Minibinder side-chain swaps against a Phycisphaerae transcriptional repressor

The target is a transcriptional repressor from Phycisphaerae, possibly just one domain of the protein.

Target sequence: MTGAVTLECVREIFARHHLRCTKQREAIYNALRASEGHPTAEALFRQVKPSMDSLSLATVYNTLEVLCRAGLVQKMPTTNGCCRYDADVREHLHVRMTGTDEIQDVPDELGQRLLQHQPAEVLQSIERALGVKIEGVNIQLIARPRTSDSKPQNGTH

Its site spans a loop and the start of a helix from Arg20 to Arg25, a second loop around Ser54, and a helical face from Ala58 to Arg69. The binder has 65 residues and meets this site mainly through four strands and a loop.

Starting binder: PTREELLNAVERLLEEVSEDIPEVGVELKDENGYPVYVTIMVFEGKIYLNVFDPHKGEFTKVQLN

Co-folded model of the target and the binder:
Amino acid sequence: MTGAVTLECVREIFARHHLRCTKQREAIYNALRASEGHPTAEALFRQVKPSMDSLSLATVYNTLEVLCRAGLVQKMPTTNGCCRYDADVREHLHVRMTGTDEIQDVPDELGQRLLQHQPAEVLQSIERALGVKIEGVNIQLIARPRTSDSKPQNGTH
Amino acid sequence: PTREELLNAVERLLEEVSEDIPEVGVELKDENGYPVYVTIMVFEGKIYLNVFDPHKGEFTKVQLN
């Protein structure tokens, strides 16, 4: 029976989204949900393959695409063309580190403050100018590690 | 991939898939060398072909039986 909140509900989640739940798909989704990072498809494959010898990389890519289309996983493009994946589909922000393409989570409270401060009047103006209805805003922060221990720089560049 | 390449991959994958290994797959290439991911799945007695072309952003699902 389902005793654990986070991991043992995969079959129920898949059923609600009308997804076929094979052993392969379940293992891939569980590994992604348990990941502390934002792995690439190849990293996820290497993580799961040892416990599932018949697993192919094609199955990993196809599973991730199915999960993305179902809204259970989000795909995050990187500069080198390899996407990273996140099973936490809640609206939250990421920081992409220049040079390494590593992706870190913005703390939820700070990210929500940034997302919620989008000016409604400007968004409405964009909708009118383009003849569209805006259904969401996605923000990617691009950063590098601080190299000096000094006061924060405000407007000096 | 060419039609012949796809049909050969599907035939091989159909020989490999089973209730013990319910999803199998292979990477093929399109005419420009980009990957295309092909899987065969058995689920509740039905056989599905899944073809994902990430370069074109296309995903095709076909029930075979």
């Amino acid at each position: 029976m389902t005793g654990a909140v986070t991991l043992e509900c995969v079959r129920e989640i898949f059923a609600r989204h009308h997804l076929r739940c094979t052993k392969q798909r379940e293992a891939i989704y569980n590994a992604l949900r348990a990941s502390e990072g934002h792995p690439t498809a190849e990293a996820l494959f290497r993580q799961v393959k040892p416990s599932m010898d018949s697993l192919s990389l094609a199955t990993v890519y196809n599973t991730l695409e199915v999960l993305c289309r179902a809204g259970l996983v989000q795909k995050m493009p990187t500069t080198n063309g390899c996407c990273r994946y996140d099973a936490d589909v809640r609206e939250h922000l990421h920081v992409r580190m220049t040079g390494t393409d590593e992706i870190q989570d913005v703390p939820d409270e700070l990210g929500q403050r940034l997302l919620q401060h989008q000016p409604a009047e400007v968004l409405q103006s964009i909708e009118r100018a383009l003849g569209v209805k805006i259904e969401g805003v996605n923000i990617q922060l691009i950063a590098r590690p601080r190299t000096s221990d000094s006061k924060p720089q405000n407007g000096t560049h | 991939p060419t039609r012949e390449e796809l049909l050969n991959a599907v035939e091989r994958l159909l020989e490999e898939v089973s209730e013990d290994i319910p999803e199998v797959g292979v990477e093929l290439k399109d005419e420009n060398g980009y990957p295309v991911y092909v899987t065969i799945m058995v689920f509740e007695g039905k056989i599905y072909l899944n073809v994902f072309d990430p370069h074109k952003g296309e995903f095709t699902k076909v029930q075979l039986n």

All structures and binding outcomes here are computer predictions, not measurements. Each mutant carries one swap in the binder and is compared with the parent sequence, meaning the best design up to that point.

Computationally, the binder carrying p.Glu23Ser binds far less well than the parent sequence. Binder Glu23, on the first strand, forms a salt bridge with target Arg25, hydrogen bonds to Thr22 and, through a backbone link, to Gln24, and rests against Thr59. The mutant has no reliable pose, but serine plausibly lacks the reach and charge to hold that arginine.

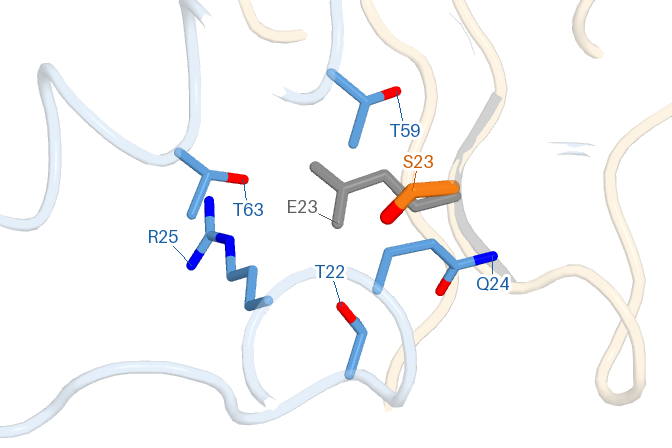
p.Glu23Ser on the parent's pose near target Thr22, Gln24, Arg25 and Thr59, with the old side chain gray, the new one orange and target residues blue. Here and below, any dashes link polar atoms that lie close in one sampled model; the text goes by what most predictions agree on, which may be fewer bonds.

As I read the prediction, p.Phe52Ser is a large loss for binding. Binder Phe52, on the third strand, lies against target Tyr61 and Glu65. The model cannot place the mutant with confidence, perhaps because a small hydroxyl side chain leaves bare the surface that the ring covered.

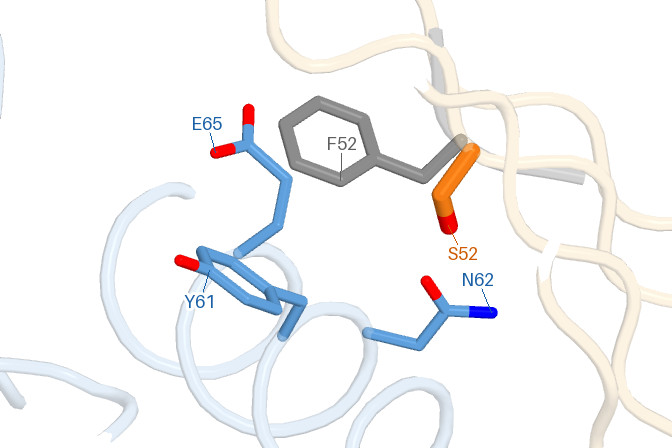
p.Phe52Ser on the parent's pose, beside target Tyr61, Asn62 and Glu65.

The p.Thr39Met complex is predicted to be much weaker than that of the parent sequence. Binder Thr39, on the second strand, nestles among target Ala58, Thr59 and Asn62 and hydrogen bonds to the last. No dependable pose emerges. Methionine has no hydroxyl and may be too long for this spot.

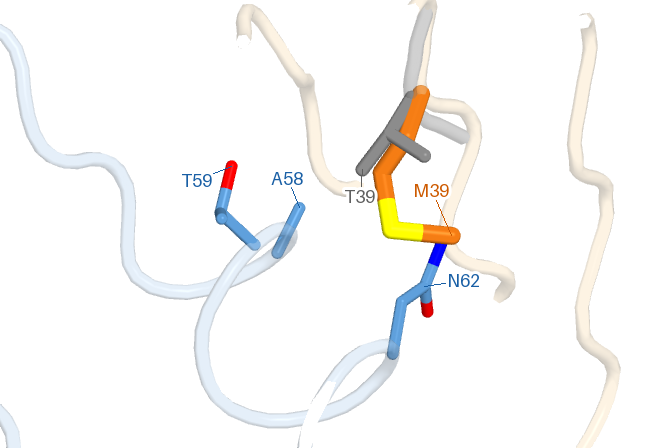
p.Thr39Met on the parent's pose, beside target Ala58, Thr59 and Asn62.

In the model, p.Asn50Leu compares very unfavorably with the parent sequence. Binder Asn50, on the third strand, only grazes target Arg25 and Asn62, and the mutant's placement is uncertain. Such light contact does not explain the drop, though leucine may suit these polar neighbors poorly.

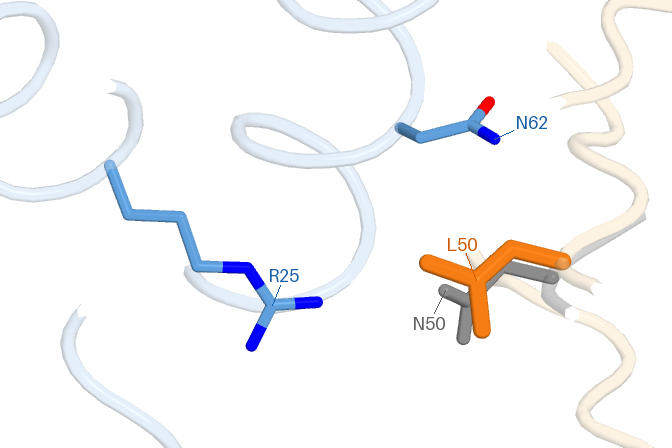
p.Asn50Leu on the parent's pose, beside target Arg25 and Asn62.

I take p.Val24His to be a major setback for predicted binding. Binder Val24, on the first strand, just brushes target Ser56 and Thr59. With no trustworthy pose for the mutant, it is only a guess that the larger, polar ring crowds the interface or disturbs the strand.

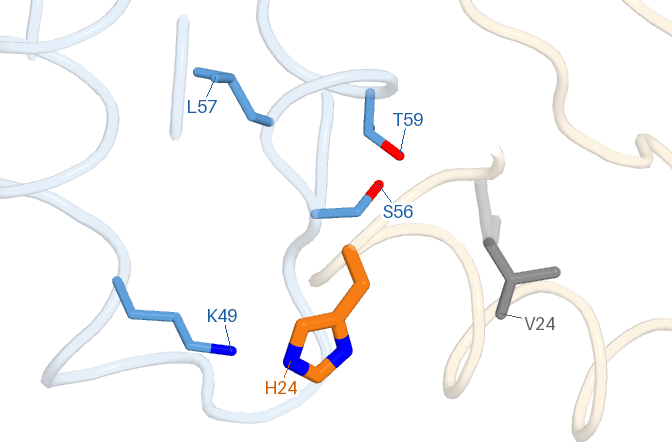
p.Val24His on the parent's pose, near target Ser56, Leu57 and Thr59.

The target is expected to hold the p.Glu23Gly mutant far less tightly than the parent sequence, and no convincing pose is found. Glycine removes the whole side chain that reached target Arg25. It also makes the backbone more flexible, which could loosen the link to target Gln24.

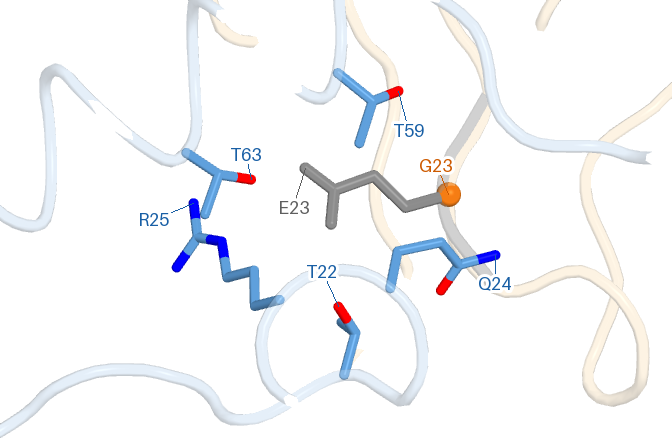
p.Glu23Gly on the parent's pose, near target Thr22, Gln24, Arg25 and Thr59.

Computed binding for p.Phe52Asn falls far below that of the parent sequence, with no settled pose. Asparagine is larger than serine but still polar, and cannot supply a broad face against target Tyr61 and Glu65. Together, the two swaps suggest that this position needs nonpolar bulk.

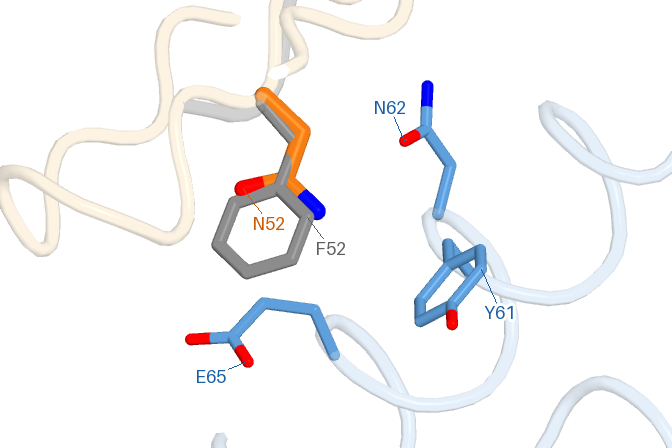
p.Phe52Asn on the parent's pose, beside target Tyr61, Asn62 and Glu65.

To my eye, p.Val26Leu is a heavy loss for modelled binding. Binder Val26, on the first strand, has only glancing contact with target Ala58, and the mutant cannot be positioned reliably. The contacts leave this unexplained, although valine's branching close to the backbone generally suits strands better than leucine's shape does.

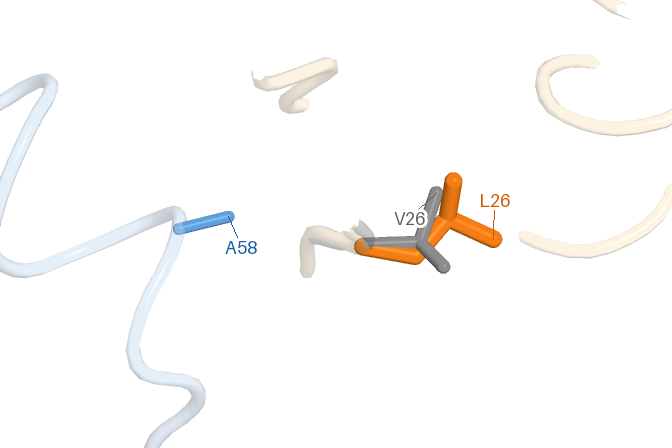
p.Val26Leu on the parent's pose, beside target Ala58.

The complex with p.Met41Thr is predicted to be far looser than the one with the parent sequence. Binder Met41, on the second strand, lies against target Arg20, Thr22 and Arg25. The mutant's pose is unresolved. Threonine probably gives up methionine's reach while offering the arginines nothing in return.

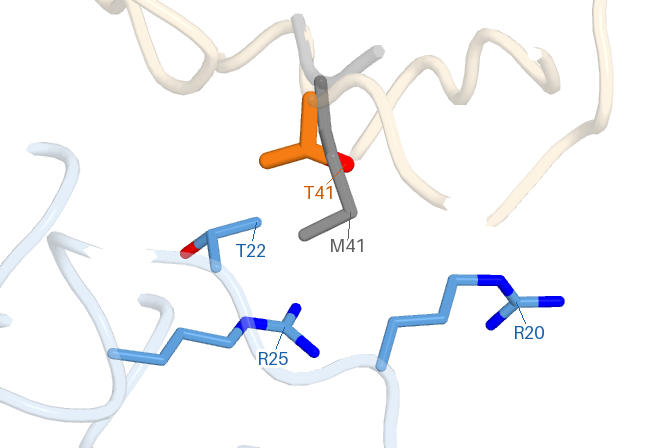
p.Met41Thr on the parent's pose, beside target Arg20, Thr22 and Arg25.

Computationally, the binder carrying p.Pro22Asp binds far better than the parent sequence. Binder Pro22, in the loop before the first strand, touches target Gln24. Aspartate instead sits against target Thr22 and Lys23 and hydrogen bonds to the Lys23 backbone, while binder Glu23 gains packing against target Thr22. A carboxylate is a natural partner for the exposed backbone amides at the start of a helix, which may explain the gain. This mutant becomes the parent sequence.

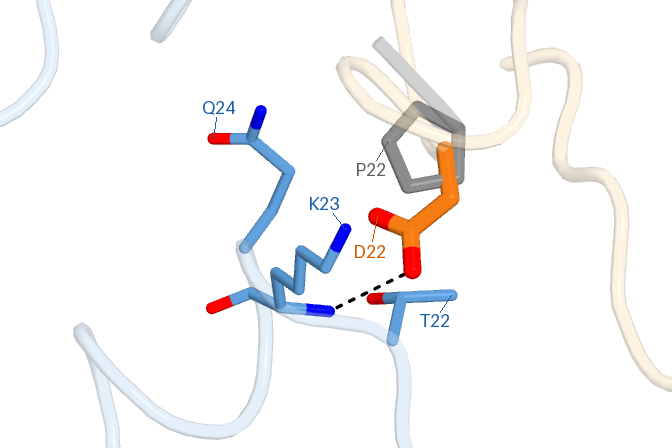
p.Pro22Asp beside target Thr22, Lys23 and Gln24.

The way I see it, p.Phe43Asp is a loss for predicted binding. Binder Phe43, on the second strand, covers target Arg20 and Cys21. Aspartate stays against Arg20 and forms a salt bridge with it, but loses Cys21. Elsewhere, binder Glu23 stops packing against target Gln24, and binder Lys61 no longer sits near the like-charged target Arg20. The improved electrostatics apparently fail to repay the lost packing.

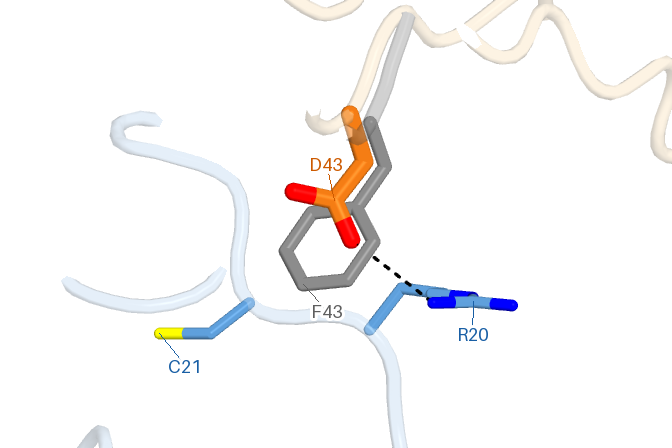
p.Phe43Asp beside target Arg20 and Cys21.

The p.Glu23Met complex is modelled as much less tight than that of the parent sequence, and its geometry is uncertain. Methionine has roughly glutamate's length but can neither form the salt bridge with target Arg25 nor readily replace the hydrogen bond to target Thr22. Reach alone seems insufficient here.

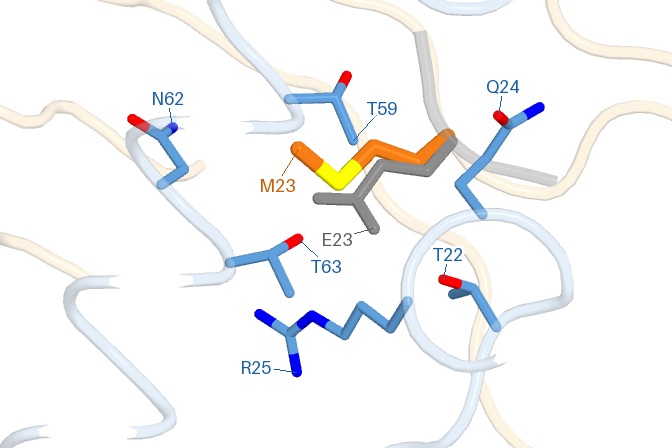
p.Glu23Met on the parent's pose, near target Thr22, Gln24, Arg25 and Thr59.

By prediction, p.Tyr37Leu binds much worse than the parent sequence. Binder Tyr37, on the second strand, rests on target Ala58 and Tyr61 and has a backbone hydrogen bond with Asn62. Leucine keeps these contacts, though binder Asp22 loses its packing against target Lys23. That hardly accounts for so large a drop; the flat ring may simply fit better.

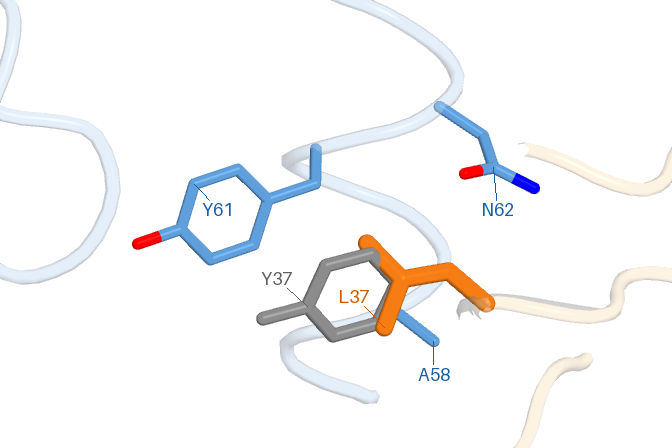
p.Tyr37Leu beside target Ala58, Tyr61 and Asn62.

I read p.Met41Asp as a gain for computed binding. Where binder Met41 only packed against target Arg20, Thr22 and Arg25, aspartate forms salt bridges with both arginines and still touches Thr22. Binder Glu23 gains packing against target Arg25, and binder Asn50 now hydrogen bonds to target Arg20 and, through a backbone link, to Asn62. Binder Tyr48 loses its hydrogen bond to that Arg20, and binder Lys61 is no longer close to it. Since the similarly short threonine fared badly, charge is the likely benefit. This mutant becomes the parent sequence, with Asp22 retained.

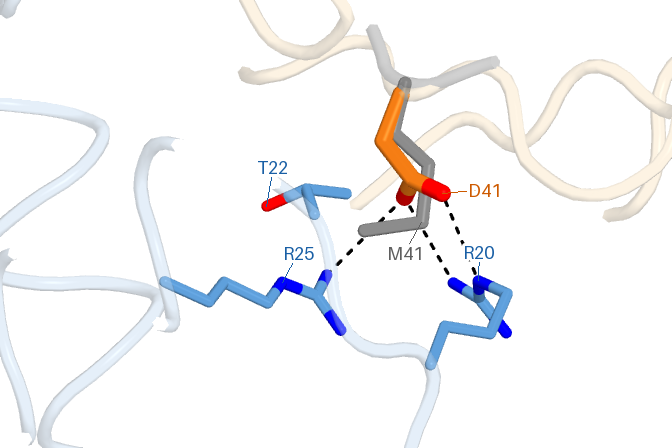
p.Met41Asp beside target Arg20, Thr22 and Arg25.

The target is predicted to bind p.Asp20Arg far less tightly than the parent sequence. Binder Asp20, in the loop, makes only faint contact with target Lys23, and the mutant yields no credible pose. Reversing the charge beside a lysine, on an already basic patch, could cause repulsion.

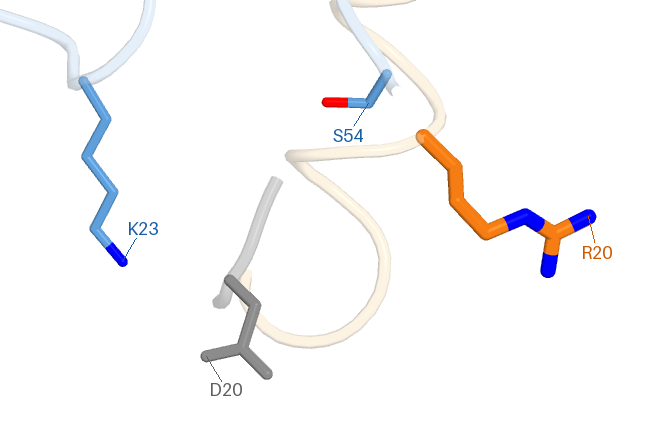
p.Asp20Arg on the parent's pose, near target Lys23 and Ser54.

In the model, the binder carrying p.Glu23Thr compares very unfavorably with the parent sequence. Threonine keeps the hydrogen bonds with target Thr22 and Gln24 and still lies against Gln24 and Thr59. It loses the salt bridge to target Arg25 and the packing against Arg25 and Thr22, while binder Thr39 loses contact with target Thr59. Every replacement tried for Glu23 removes the negative charge, which points to that salt bridge as a key anchor.

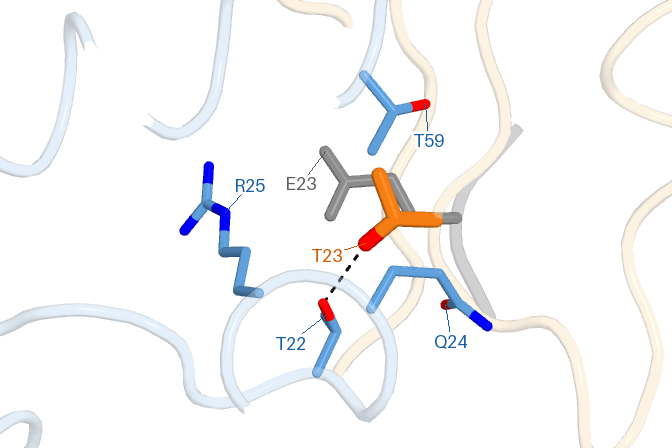
p.Glu23Thr beside target Thr22, Gln24, Arg25 and Thr59.

The best design overall is p.Pro22Asp/p.Met41Asp. It is predicted to bind far better than the starting binder, and its interface is modelled with confidence.

Final binder: PTREELLNAVERLLEEVSEDIDEVGVELKDENGYPVYVTIDVFEGKIYLNVFDPHKGEFTKVQLN

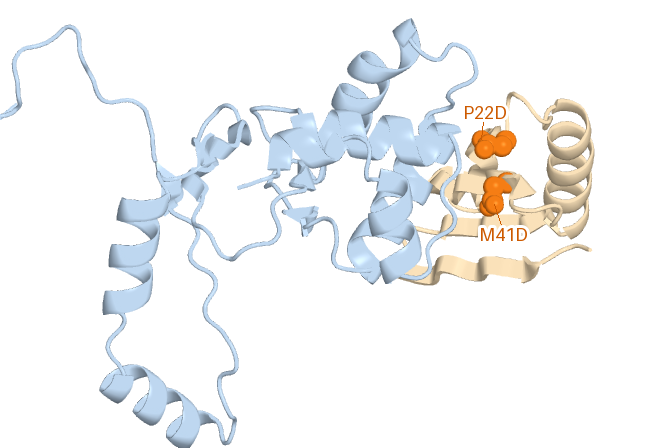
The whole final complex, with the target pale blue, the binder pale orange and the side chains that differ from the start as orange spheres.

The predictions favor well-placed acidic side chains against the target's basic patch: binder Asp22 at the backbone of target Lys23, Glu23 at target Arg25, and Asp41 bridging target Arg20 and Arg25. An acid does not help everywhere, since binder position 43 does better with phenylalanine over target Arg20 and Cys21.

Along the target helix, they favor aromatic rings at binder positions 37 and 52 and a small, hydrogen-bonding threonine at 39, beside target Asn62. Binder Phe59 also covers target Asn62, Glu65, Val66 and Arg69, though it was never varied.

The changes to avoid, on these predictions, are a neutral residue at binder position 23, threonine at 41, arginine at 20, methionine at 39, and smaller replacements for the rings at 37, 43 and 52. Light contact is no sign of tolerance either: binder Val24, Val26 and Asn50 hardly meet the target at the start, yet the swap tried at each sharply weakens predicted binding.